User: A phenylalanine in a loop, flanked by a glycine and a methionine, stands out at this site on a flavodoxin domain-containing protein from Corynebacterium. I want to understand how an antibody Fv can fit it.

The target sequence is MKSVIITESYFGNTATIAEELAAGLTDAGAEATVLTAEDALNGPGSSADLVILAAPTHNMGLPTEKTRAQATEKGAGRGSGAGVREWIDAASGSDARIIAVSTTTGGFMAGSAAKAAVKALKKKGVTADRGEDFTVTDVPGPLAEGEKERARAWARTLL

The starting Fv is VH: EVQLQQSGAELVKPGASVKLSCKASGYTLTNLKVYWVKQRPGQGPEWIGEIDTGDDDTKFNEKFKSKATLTVDKSSSTAYIQLSSLTSEDSAVYYCSSVRYAFYEGRLYQYWGQGTTLTVSS VL: DVVMTQTPKFLLVSAGDRVTITCKASQSVDYYVAWYQQKPGQSPKLLIYYASRRYTGVPDRFTGSGYGTDFTFTISAVQAEDLAVYFCQQLKNYPLTFGGGTKLEIK

Computed backbone of the complex, before any changes:
Amino acid sequence: MKSVIITESYFGNTATIAEELAAGLTDAGAEATVLTAEDALNGPGSSADLVILAAPTHNMGLPTEKTRAQATEKGAGRGSGAGVREWIDAASGSDARIIAVSTTTGGFMAGSAAKAAVKALKKKGVTADRGEDFTVTDVPGPLAEGEKERARAWARTLL
Amino acid sequence: EVQLQQSGAELVKPGASVKLSCKASGYTLTNLKVYWVKQRPGQGPEWIGEIDTGDDDTKFNEKFKSKATLTVDKSSSTAYIQLSSLTSEDSAVYYCSSVRYAFYEGRLYQYWGQGTTLTVSS
Amino acid sequence: DVVMTQTPKFLLVSAGDRVTITCKASQSVDYYVAWYQQKPGQSPKLLIYYASRRYTGVPDRFTGSGYGTDFTFTISAVQAEDLAVYFCQQLKNYPLTFGGGTKLEIK
């Protein structure tokens, strides 16, 4: 089984979750590759059986050009380049299983980029499942205790 | 000015249905959550359920799942609760609240309606 | 359902006094707790969210703390305008349950 995790991250938290998901898929016997959304858009197509989209939650949903600029103002090393929203905008019909996950501050009030991603794909006629939300404790992080382990364990269950 | 304006007081008979409204002005009900609470005199609020205005997904307190229906009309920025098969136990003040988190501001935005008094009496 | 047991139910204090209100959850809700003020005839107003974060514009005399099952809300020096009922709410597990409330009166 070939899998790809397509990620967008500004303070490292979502990238860390993507690495743990790849490790969990590898534990379960899959081939797993992590790409940024920008690299996935600029590169050749993929023939993955499983695609995981991993994005931080900005203002209840997926990052935008405006919120990416805000991340840079807060000290993120990544600029306002293309992200998961743009990957979804470019998406077309696929045989791959698509799952969306996100990082978020958690609880009722936080929103979910994963939920927004599934909705955006549905509008394009592309089926996707909502995966897990992983908690960060503040804007730069860190991830809440146990979330890295939870991500790896959850990914082992996907095969 | 940002506010949630709820519909006026209702007096209804047992067995009827009623639809209460909650209209946003100064902002739109997009990409946020609206939830509803029931409050009887001298008691704390009771959470009824919520609607995510992004996809119309709902969650309910099981106690209210067969009693309440939640909807949003995004074009008019109005949320609704419909209460069915009314009894005297449904007499209360009903509040709506909208909630949105602005991530990089580190800031929650929550607004409450002024409440609607529902009286169920024969 | 997570039960939020709020104590005390009633407080009568003097201006300048310190007020402490507690909520105990029947199971862990981590830090997902909010505190509200409801003045007579008004809707609730959010004071504290995520157990300890003050909502915008809330004076610093209002503080919250706690994690897991035990939560505390404090008014460091009560003012006459603080006359209200105060509620906690847990925001981790549906349904998002409230405490029974604490009525605060000032001599």

Reply: Every structure here is modelled, and every verdict on binding is a prediction drawn from the model, not a measurement. H: and L: mark the antibody's heavy and light chains, each numbered sequentially, and target residues have no prefix. The starting Fv has no reliable placement on the target. Each trial modifies the working design, the best so far, and is compared with it.

User: What does H:Arg100Tyr do in CDR-H3?

Reply: Predicted affinity rises sharply. The Fv now settles into a defined pose, with H:Tyr100 against Asn59 and Met60. An aromatic ring probably suits this uncharged loop better than a flexible cation does. This becomes the working design.

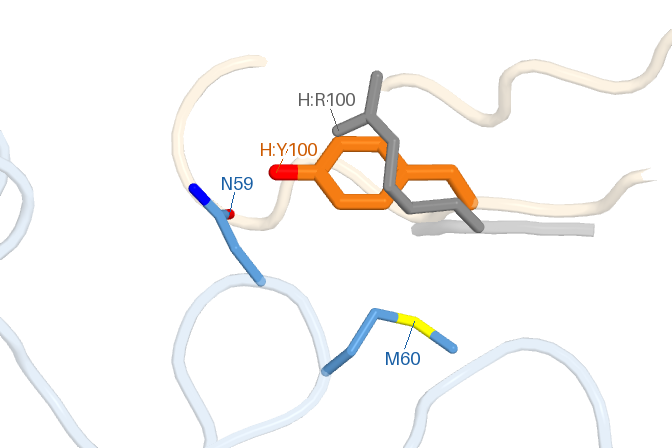
H:Arg100Tyr beside Asn59 and Met60, with the old side chain gray, the new one orange and target residues blue. Throughout, dashed lines are the polar contacts of just the one model drawn; only those that persist from model to model count as bonds in the text.

User: And H:Tyr104Asn, further along that loop?

Reply: The modelled interface deteriorates badly, leaving no dependable pose. The tyrosine lies against Phe11, His58, Gln70, Ala71 and Val139 and hydrogen-bonds to His58. Asparagine is probably too short and polar to fill that space, so tyrosine stays.

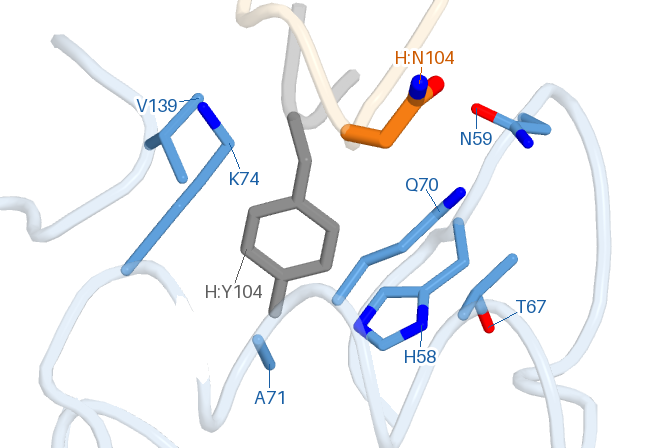
H:Tyr104Asn among target residues including His58, Gln70, Ala71 and Val139.

User: What about L:Tyr31Gln in CDR-L1?

Reply: The predicted effect is neutral. Tyrosine only grazes Thr105, Thr135, Val136 and Thr137, and glutamine makes no lasting contact, while H:Tyr100 gains a hydrogen bond to Asn59. The ring seems to contribute little here, and the working design is unchanged.

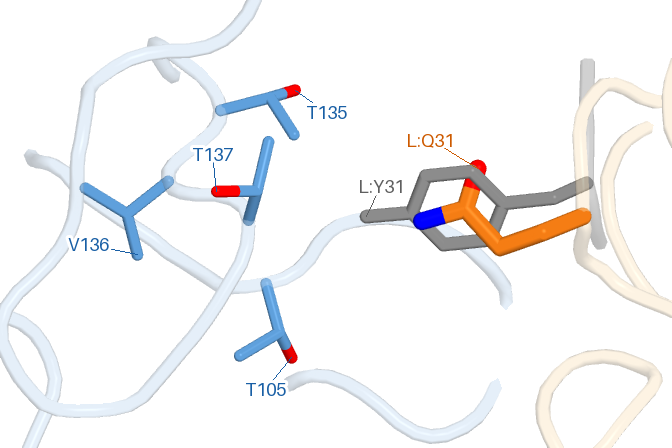
L:Tyr31Gln near Thr105, Thr135, Val136 and Thr137.

User: How does H:Asn31Glu/H:Asp55Trp fare?

Reply: Predicted affinity falls steeply, and the pose becomes uncertain. H:Asn31 in CDR-H1 merely brushes Met60, whereas H:Asp55 in CDR-H2 forms a salt bridge with Lys115 and rests against Lys119. Trading that charge for a bulky ring is the likelier cause, but neither replacement is tested alone. Both are dropped.

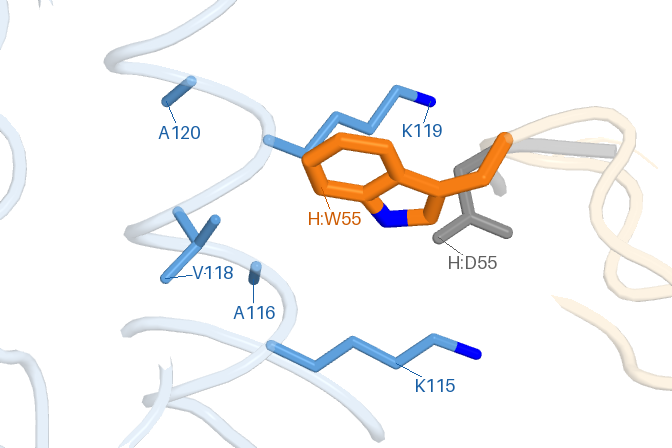
H:Asp55Trp near Lys115 and Lys119, with the variant laid onto the earlier pose.

User: What happens with H:Lys33Ser/L:Ala34Ser?

Reply: The predicted effect is negative. H:Lys33 in CDR-H1 lies along Phe108 and hydrogen-bonds to its backbone; serine does neither. At L:34 in CDR-L1, either residue just skims Met109. CDR-H2 also loses contacts with Lys115 and Lys119, although H:Asp52 gains a salt bridge to Lys119. The lysine's reach may be what is missed, but the effects cannot be separated. Neither is kept.

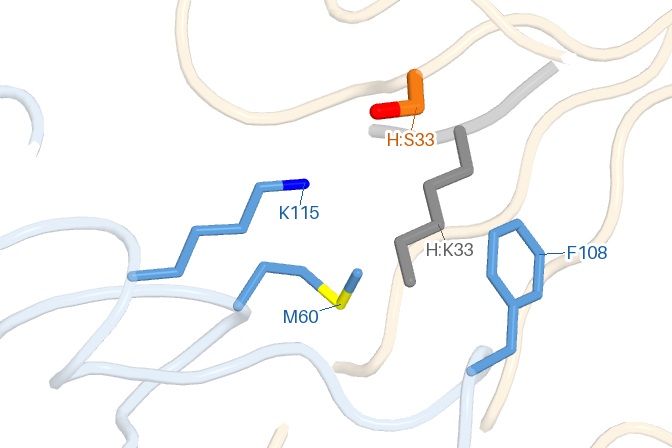
H:Lys33Ser with Met60, Phe108 and Lys115.

User: Does a framework replacement, L:Tyr49Asn, matter?

Reply: The modelled interface deteriorates severely, and no reliable pose remains. L:Tyr49 presses against Met109, and a small amide is presumably a poor substitute for a ring beside that nonpolar side chain. Tyrosine is retained.

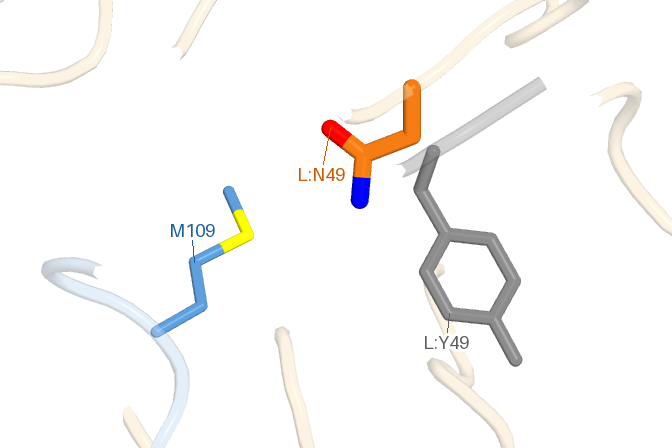
L:Tyr49Asn next to Met109.

User: What comes of H:Gly54Ala/H:Tyr100Arg?

Reply: There is a large fall in predicted affinity, with no settled pose. The glycine in CDR-H2 has a backbone hydrogen bond to Lys119, and the tyrosine covers Asn59 and Met60. Arginine at H:100 already lacks a pose in the starting Fv, so its return could explain this, leaving alanine's effect unknown. The pair is discarded.

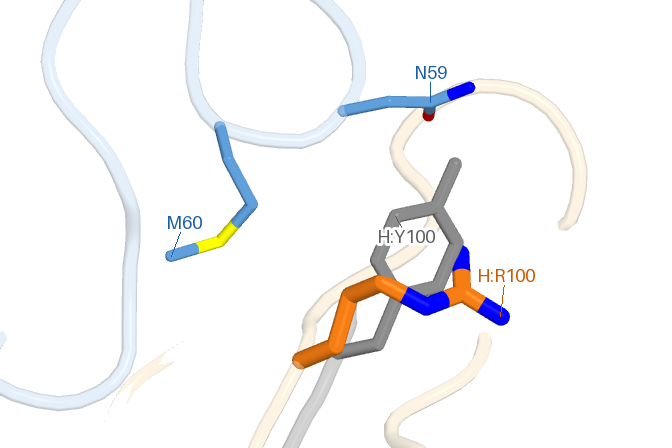
H:Tyr100Arg by Asn59 and Met60.

User: And H:Tyr100Ser?

Reply: Predicted affinity falls. Serine loses the packing on Asn59 and scarcely reaches Met60. H:Lys33 and H:Glu50 also stop packing against Phe108, though the H:Tyr104 backbone gains a hydrogen bond to Lys74. The ring's benefit thus seems to go beyond removing arginine's charge, and it stays.

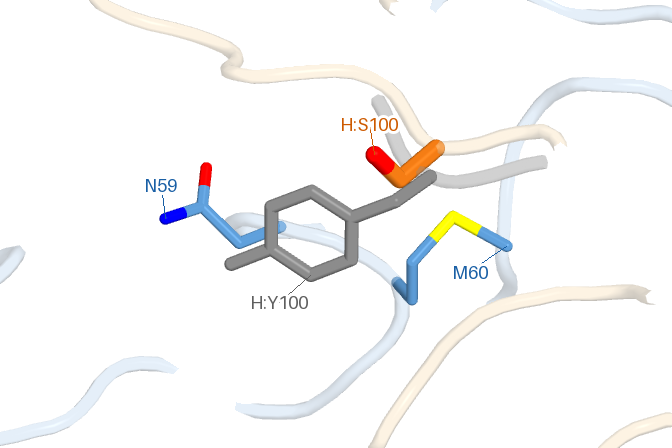
H:Tyr100Ser alongside Asn59 and Met60.

User: What does L:Arg53Asn do in CDR-L2?

Reply: The modelled interface deteriorates. Arginine hydrogen-bonds to the Thr137 backbone, while asparagine finds no stable partner. H:Tyr100 gains a hydrogen bond to Asn59, but L:Tyr49 leaves Met109 and L:Tyr50 loses its hydrogen bond to Thr105. Disturbing these neighbours may be the main cost. Arginine remains.

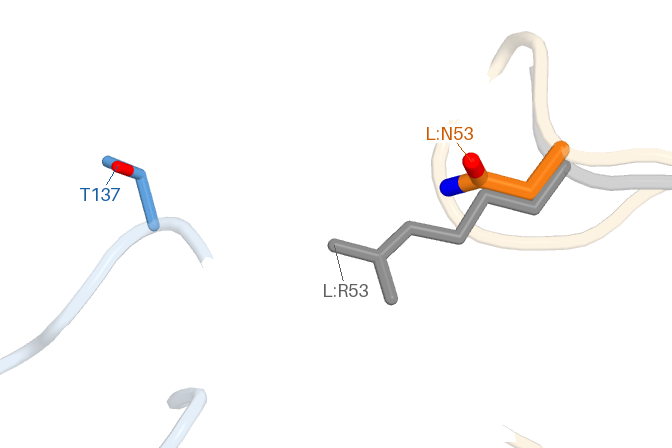
L:Arg53Asn near Thr137.

User: How about H:Glu50Phe in CDR-H2?

Reply: The predicted effect is strongly positive. Both side chains pack against Phe108, but a ring probably makes a better partner than a carboxylate, which is costly to bury. L:Tyr94 now meets Phe108 too, and H:Tyr100 hydrogen-bonds to Asn59, though H:Phe103 leaves His58. This is the new working design.

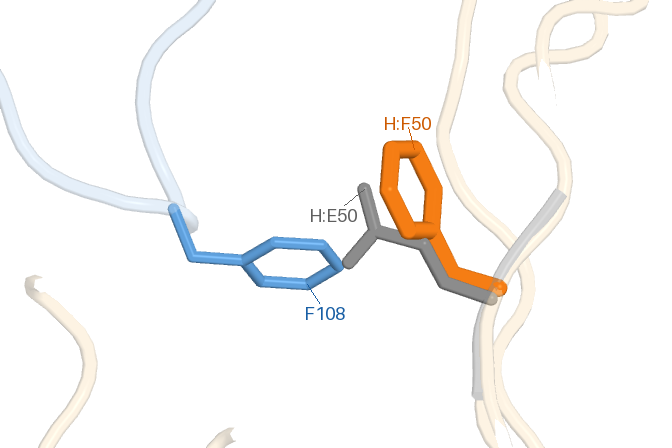
H:Glu50Phe against Phe108.

User: What follows from L:Arg53Glu?

Reply: Predicted affinity holds about level. Glutamate loses the hydrogen bond to Thr137, and H:Val99 stops packing on Phe108. That hydrogen bond therefore looks dispensable, at least with H:Phe50 present. The working design keeps arginine.

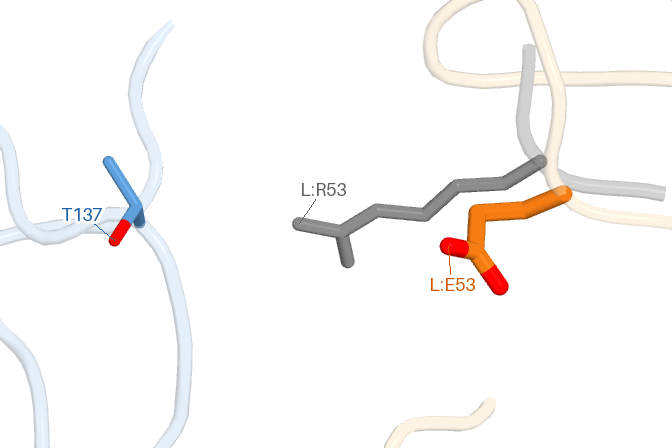
L:Arg53Glu beside Thr137.

User: And H:Phe103Thr/H:Tyr104Met in CDR-H3?

Reply: The modelled interface improves. Threonine gives up phenylalanine's packing on Thr105 and Val139, but keeps the backbone hydrogen bond to Asn59 and adds one from its hydroxyl to that residue's backbone. Methionine loses Phe11 and the hydrogen bond to His58, yet still packs against His58, Thr67, Gln70, Ala71 and Val139, and its backbone bonds to Asn59 and Lys74. Elsewhere, H:Tyr101 gains Ala110 and H:Tyr100 loses its hydrogen bond to Asn59. Slimmer side chains may let the loop seat better, though the credit belongs to the pair. Both enter the working design.

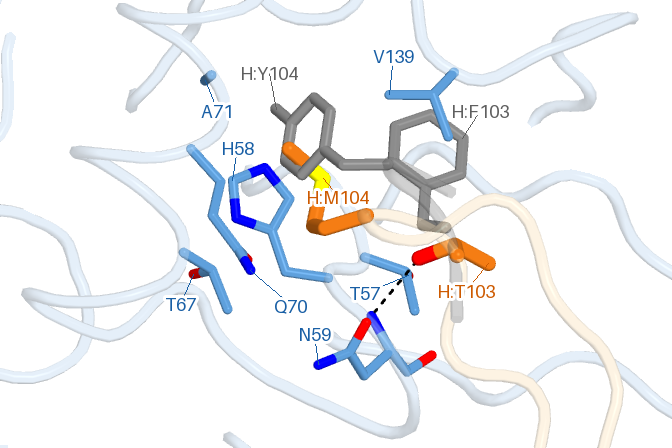
H:Phe103Thr/H:Tyr104Met with target residues including His58, Asn59, Gln70 and Val139.

User: What does H:Val99Phe do in the same loop?

Reply: Predicted affinity falls. Either residue packs against Phe108 and Met109. With phenylalanine, H:Thr103 and H:Met104 gain some packing, but H:Lys33 loses Met60 and its hydrogen bond to Ala110, and H:Asp57 stops packing on Lys115. The ring may crowd an already filled space, so valine stays.

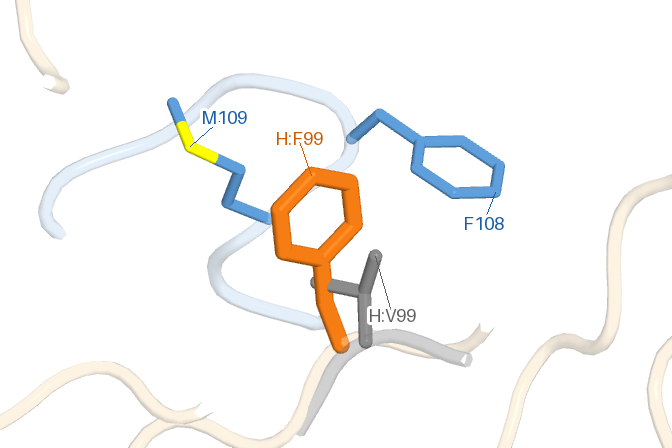
H:Val99Phe beside Phe108 and Met109.

User: What about L:Tyr49Arg?

Reply: The predicted effect is strongly negative. Arginine makes no consistent target contact, and the pose shifts: H:Tyr101 leaves Ala110, while H:Met104 loses Thr67 and its hydrogen bond to Asn59. Together with the asparagine result, this suggests that Met109 needs a largely nonpolar partner. The replacement is dropped.

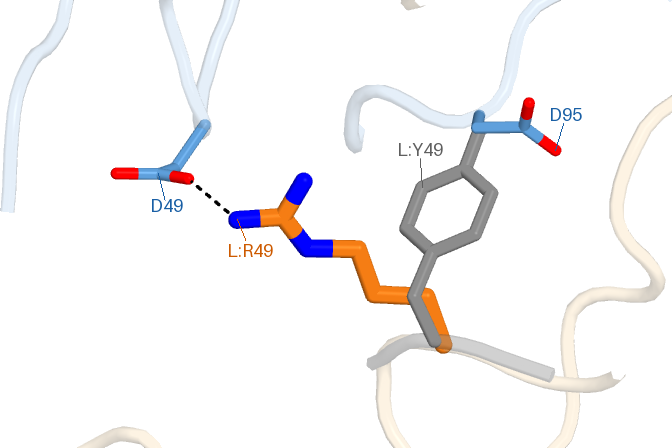
L:Tyr49Arg with target Asp49 and Asp95, the old binder laid onto the new pose.

User: And H:Thr103Gly?

Reply: The modelled interface deteriorates greatly. Glycine keeps the backbone hydrogen bond to Asn59 but has no hydroxyl to offer. H:Met104 gains Phe11 but loses its own bond to Asn59, and H:Asp57 no longer packs on Lys115. Glycine's flexibility may also loosen the loop. Threonine is kept.

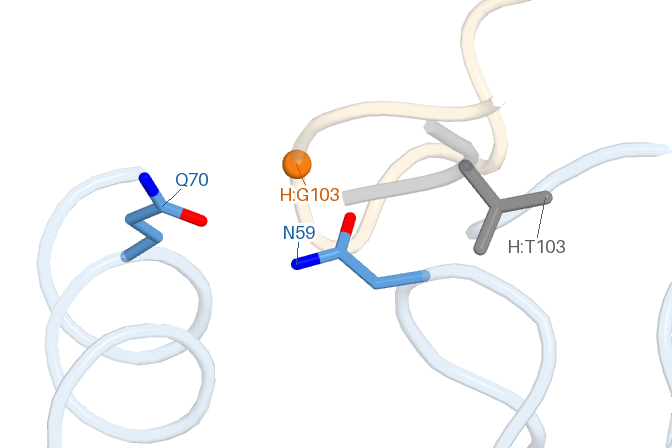
H:Thr103Gly near Asn59 and Gln70, with the old binder laid onto the new pose.

User: Which design comes out best, and what does this target want?

Reply: The best carries H:Glu50Phe/H:Arg100Tyr/H:Phe103Thr/H:Tyr104Met, with the light chain unchanged. Its predicted affinity is far above that of the starting Fv, and its interface is modelled with confidence.

Its sequence is VH: EVQLQQSGAELVKPGASVKLSCKASGYTLTNLKVYWVKQRPGQGPEWIGFIDTGDDDTKFNEKFKSKATLTVDKSSSTAYIQLSSLTSEDSAVYYCSSVYYATMEGRLYQYWGQGTTLTVSS VL: DVVMTQTPKFLLVSAGDRVTITCKASQSVDYYVAWYQQKPGQSPKLLIYYASRRYTGVPDRFTGSGYGTDFTFTISAVQAEDLAVYFCQQLKNYPLTFGGGTKLEIK

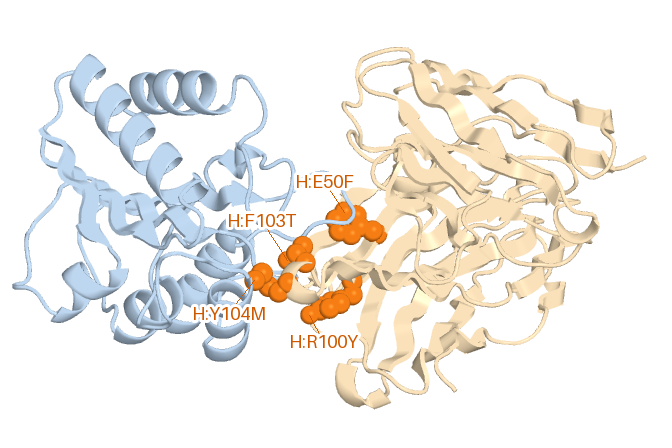
The final complex, with the target pale blue, the binder pale orange and side chains that differ from the start as orange spheres.

The predictions favor a mostly nonpolar enclosure for Phe108 and Met109: aromatic rings at H:50 and L:49 and a compact valine at H:99, supported by H:Tyr35, L:Leu91, L:Tyr94 and L:Leu96. Along Asn59 and Met60, they favor tyrosine at H:100 and a hydrogen-bonding threonine at H:103, paired with methionine at H:104 to fill the space by His58, Ala71 and Val139.

Polar contacts complete the modelled interface. H:Lys33 reaches the backbone of Phe108 and Ala110, L:Tyr32 and L:Tyr50 hydrogen-bond to Thr105, and aspartates at H:52, H:55 and H:57 meet Lys115. L:31 tolerates glutamine, and L:53 accepts glutamate, although asparagine fares worse in an earlier design.

The predictions argue against glutamate at H:50, arginine or serine at H:100, asparagine or arginine at L:49, a bulky ring at H:99, glycine at H:103 and asparagine at H:104.